# A helical minibinder against the anaerobic ribonucleoside-triphosphate reductase activating protein

The starting design was an 89-residue helical minibinder, lying across a short strand and neighbouring loops of its target, the anaerobic ribonucleoside-triphosphate reductase activating protein.

Target sequence: MLKYVNTGVVFQEIPDEVTLSINISNCPCHCPYCHSKYLWEDVGTPLTSSEIDDIIRKCNDDITCICFMGGDAEPISVNRLARYVRLAHSHLKVAWYSGKQLIPPVVHKPDFDYIKVGPYIRHLGSLKSPTTNQRLYKRGPEGNFIDITFRFWRK

Starting binder: SLNRRVLMAGIKFLIEAVKNGDENEIDKLMAQMDEDDVKEMLKLLKEVLKDVKKGNTSFLSPSFRELAKDPKFFDYGNELIEILKKALQ

Predicted complex (target, then binder):
Amino acid sequence: MLKYVNTGVVFQEIPDEVTLSINISNCPCHCPYCHSKYLWEDVGTPLTSSEIDDIIRKCNDDITCICFMGGDAEPISVNRLARYVRLAHSHLKVAWYSGKQLIPPVVHKPDFDYIKVGPYIRHLGSLKSPTTNQRLYKRGPEGNFIDITFRFWRK
Amino acid sequence: SLNRRVLMAGIKFLIEAVKNGDENEIDKLMAQMDEDDVKEMLKLLKEVLKDVKKGNTSFLSPSFRELAKDPKFFDYGNELIEILKKALQ
Repeated sequence: MLKYVNTGVVFQEIPDEVTLSINISNCPCHCPYCHSKYLWEDVGTPLTSSEIDDIIRKCNDDITCICFMGGDAEPISVNRLARYVRLAHSHLKVAWYSGKQLIPPVVHKPDFDYIKVGPYIRHLGSLKSPTTNQRLYKRGPEGNFIDITFRFWRK
Repeated sequence: SLNRRVLMAGIKFLIEAVKNGDENEIDKLMAQMDEDDVKEMLKLLKEVLKDVKKGNTSFLSPSFRELAKDPKFFDYGNELIEILKKALQ
């Protein structure tokens, strides 16, 4: 069962979006220099469709995107919630920040408008570092995903 | 460098945080802006406050328009101006 610990409004994680981040627990990745080790444990509130409705209702009409931060232990569950958001909150874009190098084939990627992949590797840096292994993809009009990681490196 | 739409949303969330006395939320939102973002937000905030004083609010989101109806809205806005100025010192 997906669980989340906290939420936040973030301006940088998805370029051009005002994003409601949902920090999902029970992270299986355990990157050695992870910035969010408190998310490794299976703790927090069950992340259901009705819980998502409550989170979104509290944020009102100023967010443009919702981002699932993690959930790699249950990628099919993340996909189901993404599809739910697309149907129930069609004004919002849906993003996924995965800690895996590849999204599992069973995931229907077009249910997401943005997908980030790549574990955190200290000497390669985060998305803000031009040396990063991480990639942010945006879904284009034809369903193809376009690498927009360079957006983090413009000054 | 945050675009104008993101900066407008940021102003709204920051004014709400000021209204609520939520120092942790203020700190979290301010931490997401570099010096250029803060400069642009300060400029945009002054324009927003001027337009709202003239009764020109159609450019605001519905929730921002509701926030602008608060009798203390300009007090919160001026407090945010001071927060942004302090961040630029």

The binder's Leu2, Val6 and Leu29 gathered around the target's Phe11, while Gln32 on helix 2 hydrogen-bonded to the target backbone at Val9 and Phe11. At one edge, the binder's Asn3 and Arg5 held the target's Asp16. At the other, its Lys12, Phe13, Ser61 and Ser63 met an acidic target loop, Asn60–Asp61–Asp62. All the structures and effects described here come from a structural model and are plausible but untested predictions.

## The acidic loop and the binder's N-terminus

In the presence of Ser63→Glu, predicted binding appeared diminished relative to the starting design. The serine, on helix 4, had hydrogen-bonded to the target's Asp61 and Asp62. Glutamate packed against Asn60 and Asp61 but lost those bonds and brought its carboxylate close to that of Asp61, so repulsion was the likely cost.

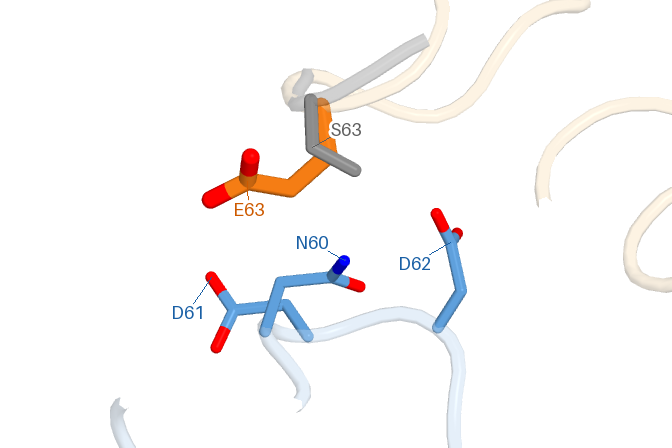
Ser63→Glu beside the target's Asn60, Asp61 and Asp62, with the old side chain in gray, the new one in orange and target residues in blue. In every panel, a dashed line is a polar contact in that particular model; some don't hold up in repeat predictions, and the text doesn't count them.

Leu2→Phe/Lys12→Phe rendered the binder less potent in the model. Phe2, in the N-terminal loop, kept contact with the target's Phe11 and reached Gln12. Phe12, on helix 1, still lay against the target's Asp62 but could make neither the lysine's salt bridge to it nor its hydrogen bond to Asn60. The binder's Ser63 also lost its bond to Asp62. Either mutation could have been responsible.

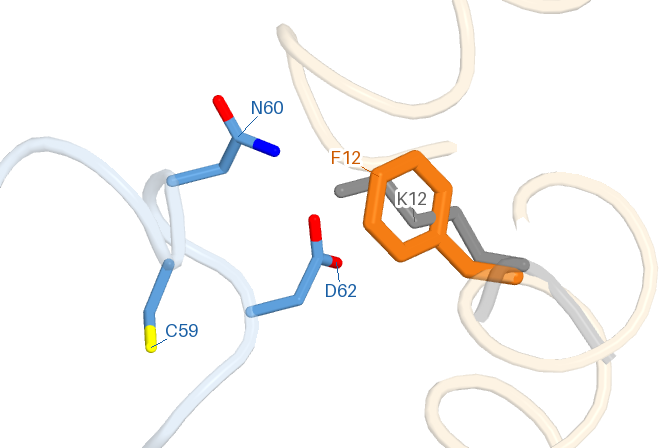
Lys12→Phe next to the target's Cys59, Asn60 and Asp62.

Versus the starting design, Leu2→Phe/Leu29→Arg was predicted to bind far worse. This time Phe2 found no lasting contact. Arg29, on helix 2, still touched the target's Phe11, but the nearby binder residue Gln32 lost its backbone bond to Val9 and its packing against Val10. A charged group may have unsettled this greasy patch, though its effect could not be separated from that of Phe2.

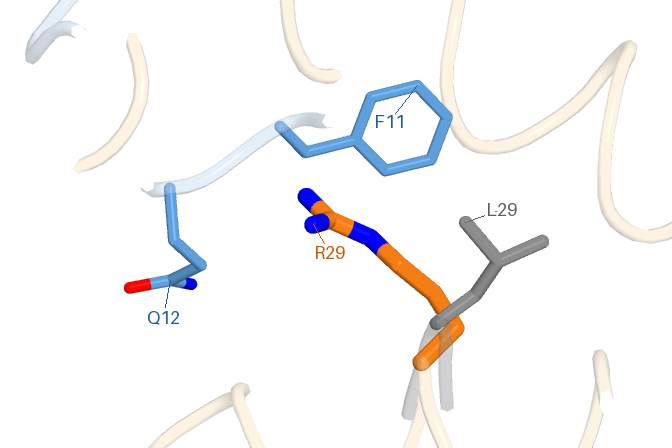
Leu29→Arg near the target's Phe11 and Gln12, with the old binder superimposed on the new pose.

## Helices 1 and 4

Introduced into this binder, Val6→Lys was a neutral change for predicted binding. The valine had packed against the target's Phe11, Asp16 and Val18. Lysine gave up Val18 but reached Glu17 and hydrogen-bonded to the backbone of Phe11 and Glu17, while the binder's Lys12 lost its bond to Asn60. Gains and losses seemingly balanced, and valine stayed.

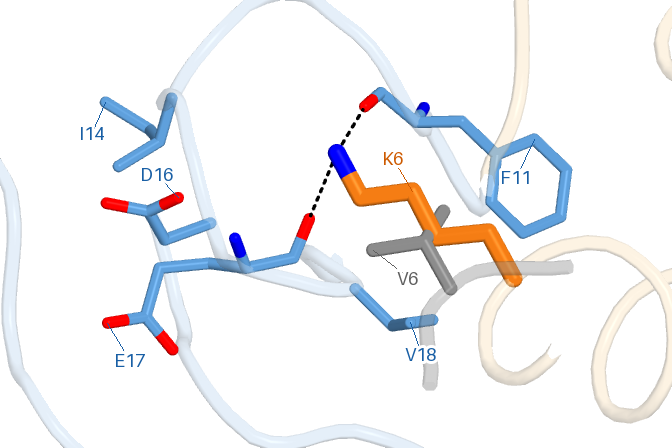
Val6→Lys among the target's Phe11, Ile14, Asp16, Glu17 and Val18.

With Ser63→Tyr, modelled binding appeared unaffected. Tyrosine kept the packing against the target's Asn60 but dropped the hydrogen bonds to Asp61 and Asp62. Those bonds were evidently replaceable, which suggested that the glutamate tried here had suffered mainly from its charge.

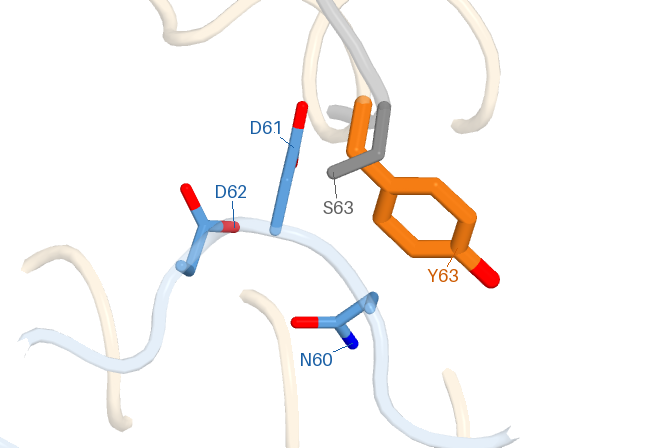
Ser63→Tyr alongside the target's Asn60, Asp61 and Asp62.

Glu16→Gln left the binder neither more nor less potent in the prediction. This helix 1 glutamate had only grazed the target's Asn60, and glutamine made no persistent contact, so there was little to gain or lose.

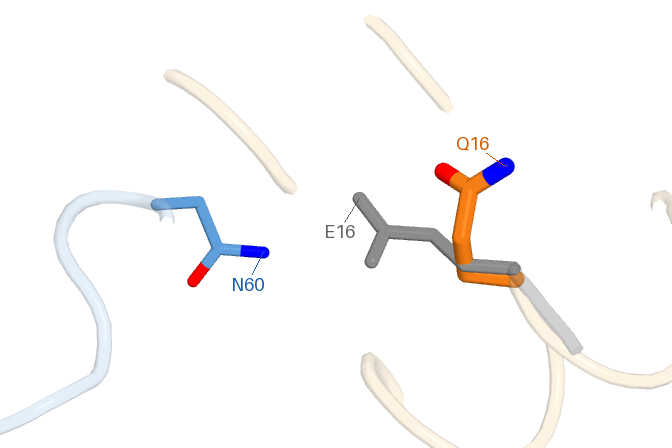
Glu16→Gln near the target's Asn60.

Gly10→Ala was predicted to bind better than the starting design. The glycine had scarcely reached the target's Phe11, whereas the new methyl group packed against the ring. It probably filled a small gap, and alanine also favors a helix more than glycine does. Although the binder's Lys12 lost its hydrogen bond to Asn60, this variant became the current lead.

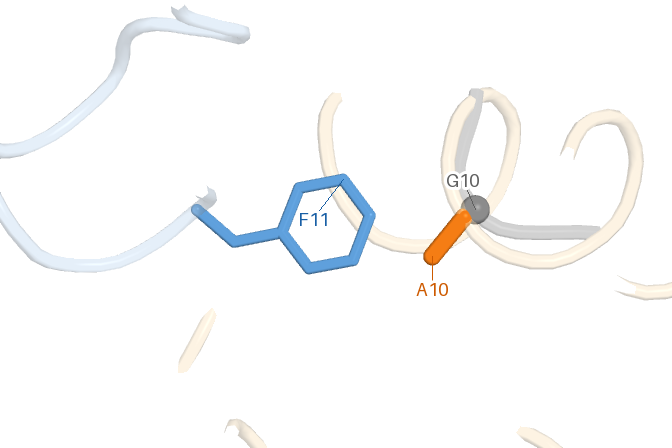
Gly10→Ala facing the target's Phe11.

## Around the target's Phe11

Introduced into the current lead, Leu2→Met was a setback for predicted binding. Both side chains packed against the target's Phe11, and the binder's Lys12 even recovered its bond to Asn60, so the contacts did not account for the decline.

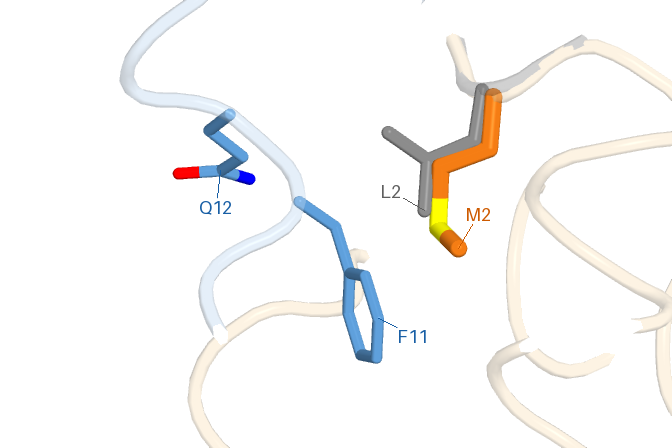
Leu2→Met beside the target's Phe11 and Gln12.

In the presence of Gln32→Leu, predicted binding appeared greatly diminished, and the model could no longer place the binder reliably. The glutamine had hydrogen-bonded to the target backbone at Val9 and Phe11 while packing against Val10 and Phe11. Its amide can both donate and accept hydrogen bonds, which suits exposed backbone, and leucine can do neither. These bonds probably fixed the binder's position, though the variant's own contacts could not be read.

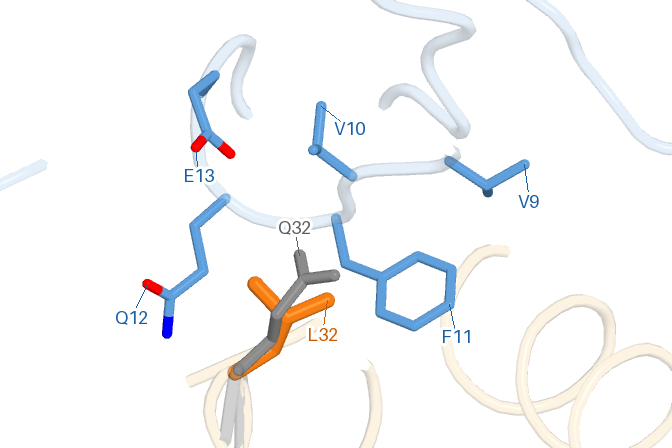
Gln32→Leu along the target's Val9 to Glu13, with the variant superimposed on the earlier design's pose.

Asn3→Trp/Ser63→Met made the binder less potent in the model. Both mutations exchanged hydrogen bonds for packing against an aspartate, Trp3 on the target's Asp16 and Met63 on its Asp61, and the binder's Val6 slipped off Asp16. Largely nonpolar groups are poor partners for carboxylates. Since position 63 had tolerated tyrosine, the loss of Asn3 was a reasonable suspect, but it was not tested alone.

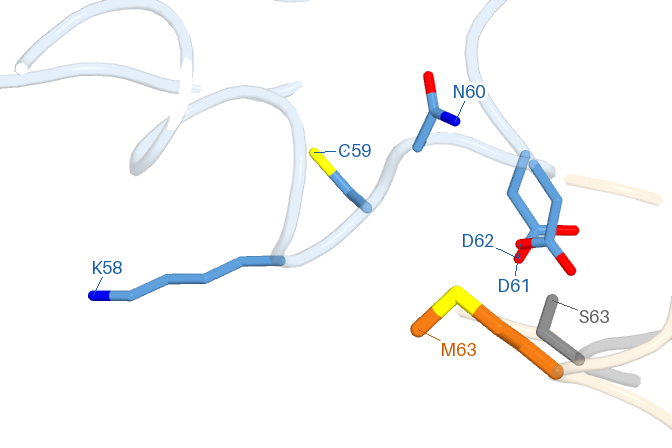
Ser63→Met against the target's Lys58 to Asp62.

Versus the current lead, Leu29→Gly was predicted to bind worse. Removing the side chain ended its contact with the target's Phe11, and glycine may also have loosened helix 2. The binder's Phe13 picked up contact with that ring, apparently without making up the loss, and its Glu16 lost a hydrogen bond to Asn60.

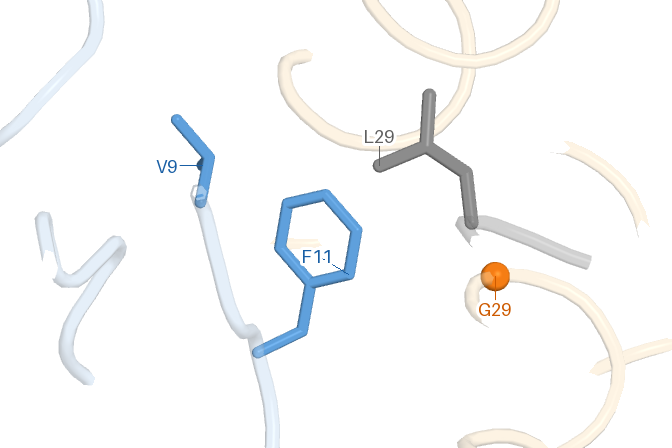
Leu29→Gly opposite the target's Val9 and Phe11.

## Binder position 12 and the acidic loop

Lys12→Phe/Leu29→Tyr amounted to a neutral change for modelled binding. In the current lead, Lys12 only brushed the target's Asn60 and Asp62. Phenylalanine packed against both, although the binder's Ser63 lost its bond to Asp62. Tyr29 kept the contact with the target's Phe11, and the binder's Phe13 joined it. Unless the effects cancelled, both positions accepted a ring, which cast suspicion on Phe2 in the earlier Leu2→Phe/Lys12→Phe variant.

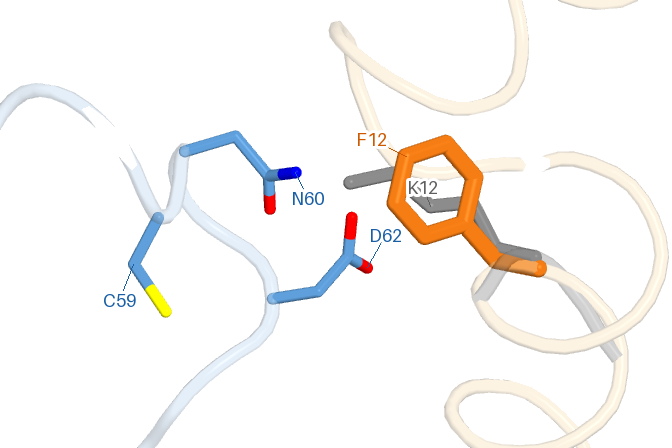
Lys12→Phe near the target's Cys59, Asn60 and Asp62.

With Lys12→Glu, predicted binding appeared unaffected. Glutamate packed against the target's Asn60, with its charge near Asp61 and Asp62, and the binder's Phe13, Pro62 and Ser63 each lost a contact with those aspartates. The contacts would have suggested a penalty. Perhaps this position was exposed enough for water to screen the charge.

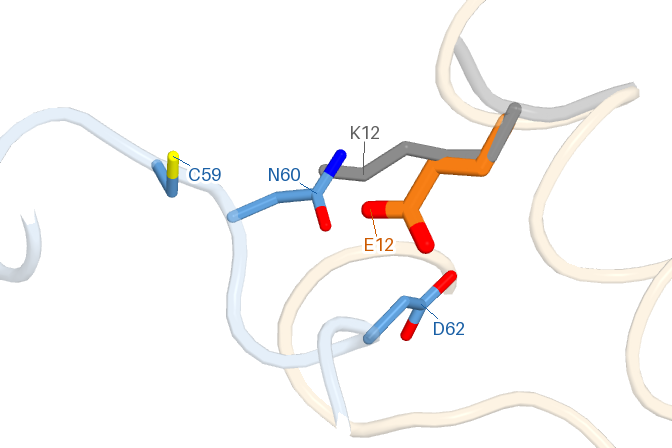
Lys12→Glu by the target's Cys59, Asn60 and Asp62.

Lys12→Arg/Pro62→Ala rendered the binder neither more nor less potent in the model. Arginine formed a salt bridge with the target's Asp62. On helix 4, replacing proline freed a backbone NH, and Ala62 hydrogen-bonded through its backbone to the target's Asp61, where proline had simply packed. Elsewhere, the binder's Met33 reached Phe11 and its Glu16 lost the bond to Asn60. With no net gain, the current lead still carried only Gly10→Ala.

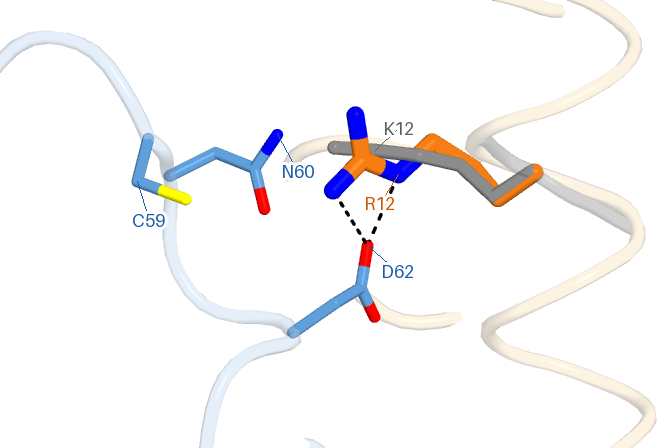
Lys12→Arg with the target's Cys59, Asn60 and Asp62.

## Helix 3 and the surroundings of the target strand

Versus the current lead, Asp37→Phe/Pro62→Asp was predicted to bind better. Asp37, on helix 3, had made no regular contact, whereas phenylalanine packed against the target's Phe11 and Gln12. The binder's new Asp62 made a backbone hydrogen bond to the target's Asp61, at the price of bringing like charges together. Elsewhere the binder's Val6 reached Glu17 and Lys12 regained Asn60, while Leu2 left Phe11 and Phe13 and Glu16 lost contacts with the acidic loop. The added aromatic packing was an attractive explanation, since Ala62 had made a similar backbone bond in a neutral variant, but neither mutation was isolated. Both were carried into the new lead.

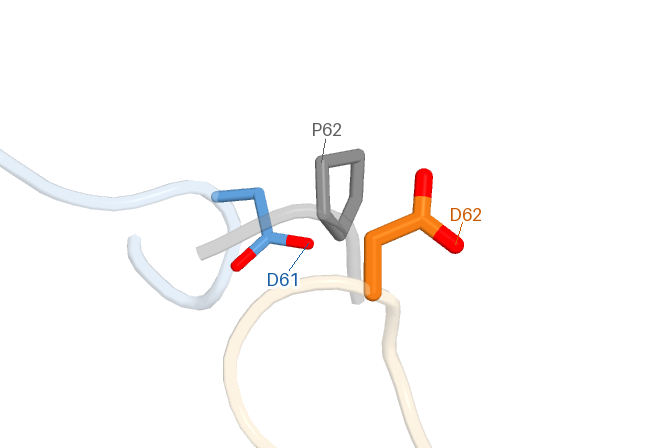
Pro62→Asp next to the target's Asp61.

Introduced into that lead, Asn3→His/Ala10→Trp was a major setback for predicted binding. His3 lost the asparagine's hydrogen bond and packing with the target's Asp16. Trp10 touched the target's Phe11 and Gln12, but the binder's Gln32 and Met33 no longer packed against Phe11. The indole may have crowded a space suited to a methyl group, though the change at position 3 could also have contributed.

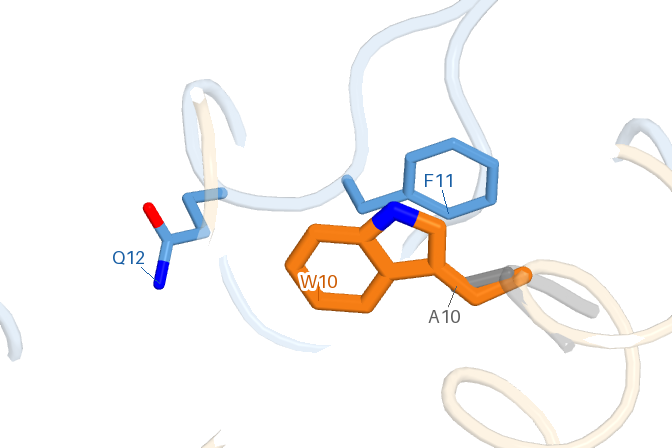
Ala10→Trp against the target's Phe11 and Gln12.

In the presence of Lys28→Phe/Ile83→Met, modelled binding appeared diminished. Neither original residue had held the target. Phe28, on helix 2, now packed against the target's Gly8, while Met83, on helix 5, stayed out of contact. The binder's Asn3 and Lys12 lost their hydrogen bonds to Asp16 and Asn60, hinting at a shift in the pose that could not be assigned to either mutation.

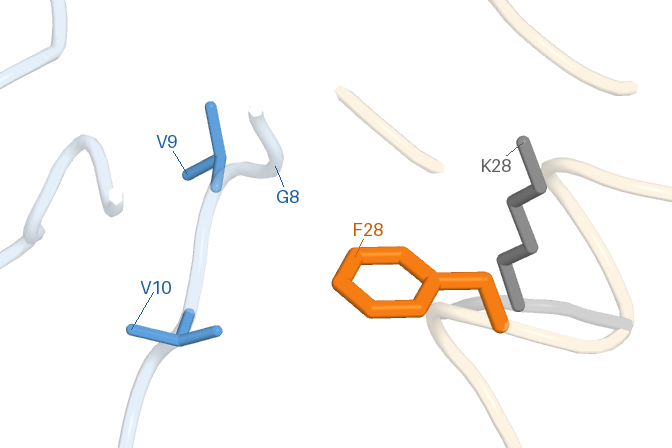
Lys28→Phe beside the target's Gly8, Val9 and Val10.

## The final design

The best design overall carried Gly10→Ala/Asp37→Phe/Pro62→Asp. It was predicted to bind far better than the starting design, with a confidently modelled interface.

Final binder: SLNRRVLMAAIKFLIEAVKNGDENEIDKLMAQMDEDFVKEMLKLLKEVLKDVKKGNTSFLSDSFRELAKDPKFFDYGNELIEILKKALQ

The binder's Val6, Ala10, Phe13, Leu29, Gln32, Met33 and Phe37 surrounded the target's Phe11. Nearby, its Asp34 and Asp36 formed salt bridges with the target's Lys128 and Lys155, respectively.

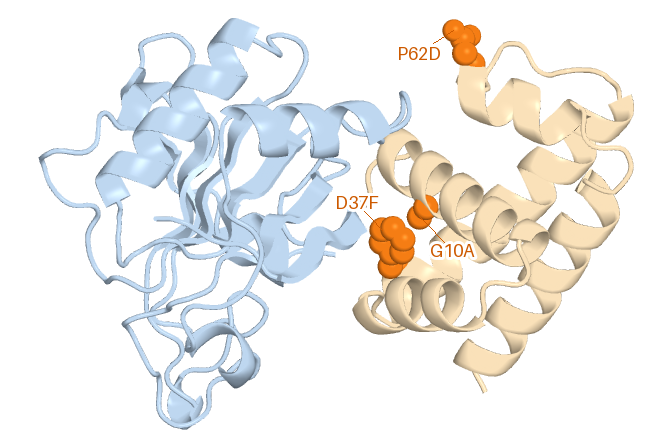
The final complex, with the target in pale blue, the binder in pale orange and side chains that differ from the start as orange spheres.

## What this target wants

The predictions favor a close-fitting, largely nonpolar enclosure for the target's Phe11, with the adjacent backbone hydrogen-bonded by the binder's Gln32. Within that enclosure they favor alanine at binder position 10 and a substantial side chain such as leucine, or possibly tyrosine, at 29. Phenylalanine at 37 belongs here too, though it was only tested together with Pro62→Asp. At the target's Asp16, they lean toward keeping the binder's small, polar Asn3.

The acidic loop appears more forgiving. Binder position 12 took positive, negative and aromatic side chains in variants that held level, and 63 accepted serine or tyrosine.

The predictions argue most clearly against leucine at binder position 32, and also against glycine at 29, glutamate at 63 and methionine for Leu2. Tryptophan at 10, arginine at 29 and phenylalanine at 2 deserve caution, although each was seen only alongside another mutation.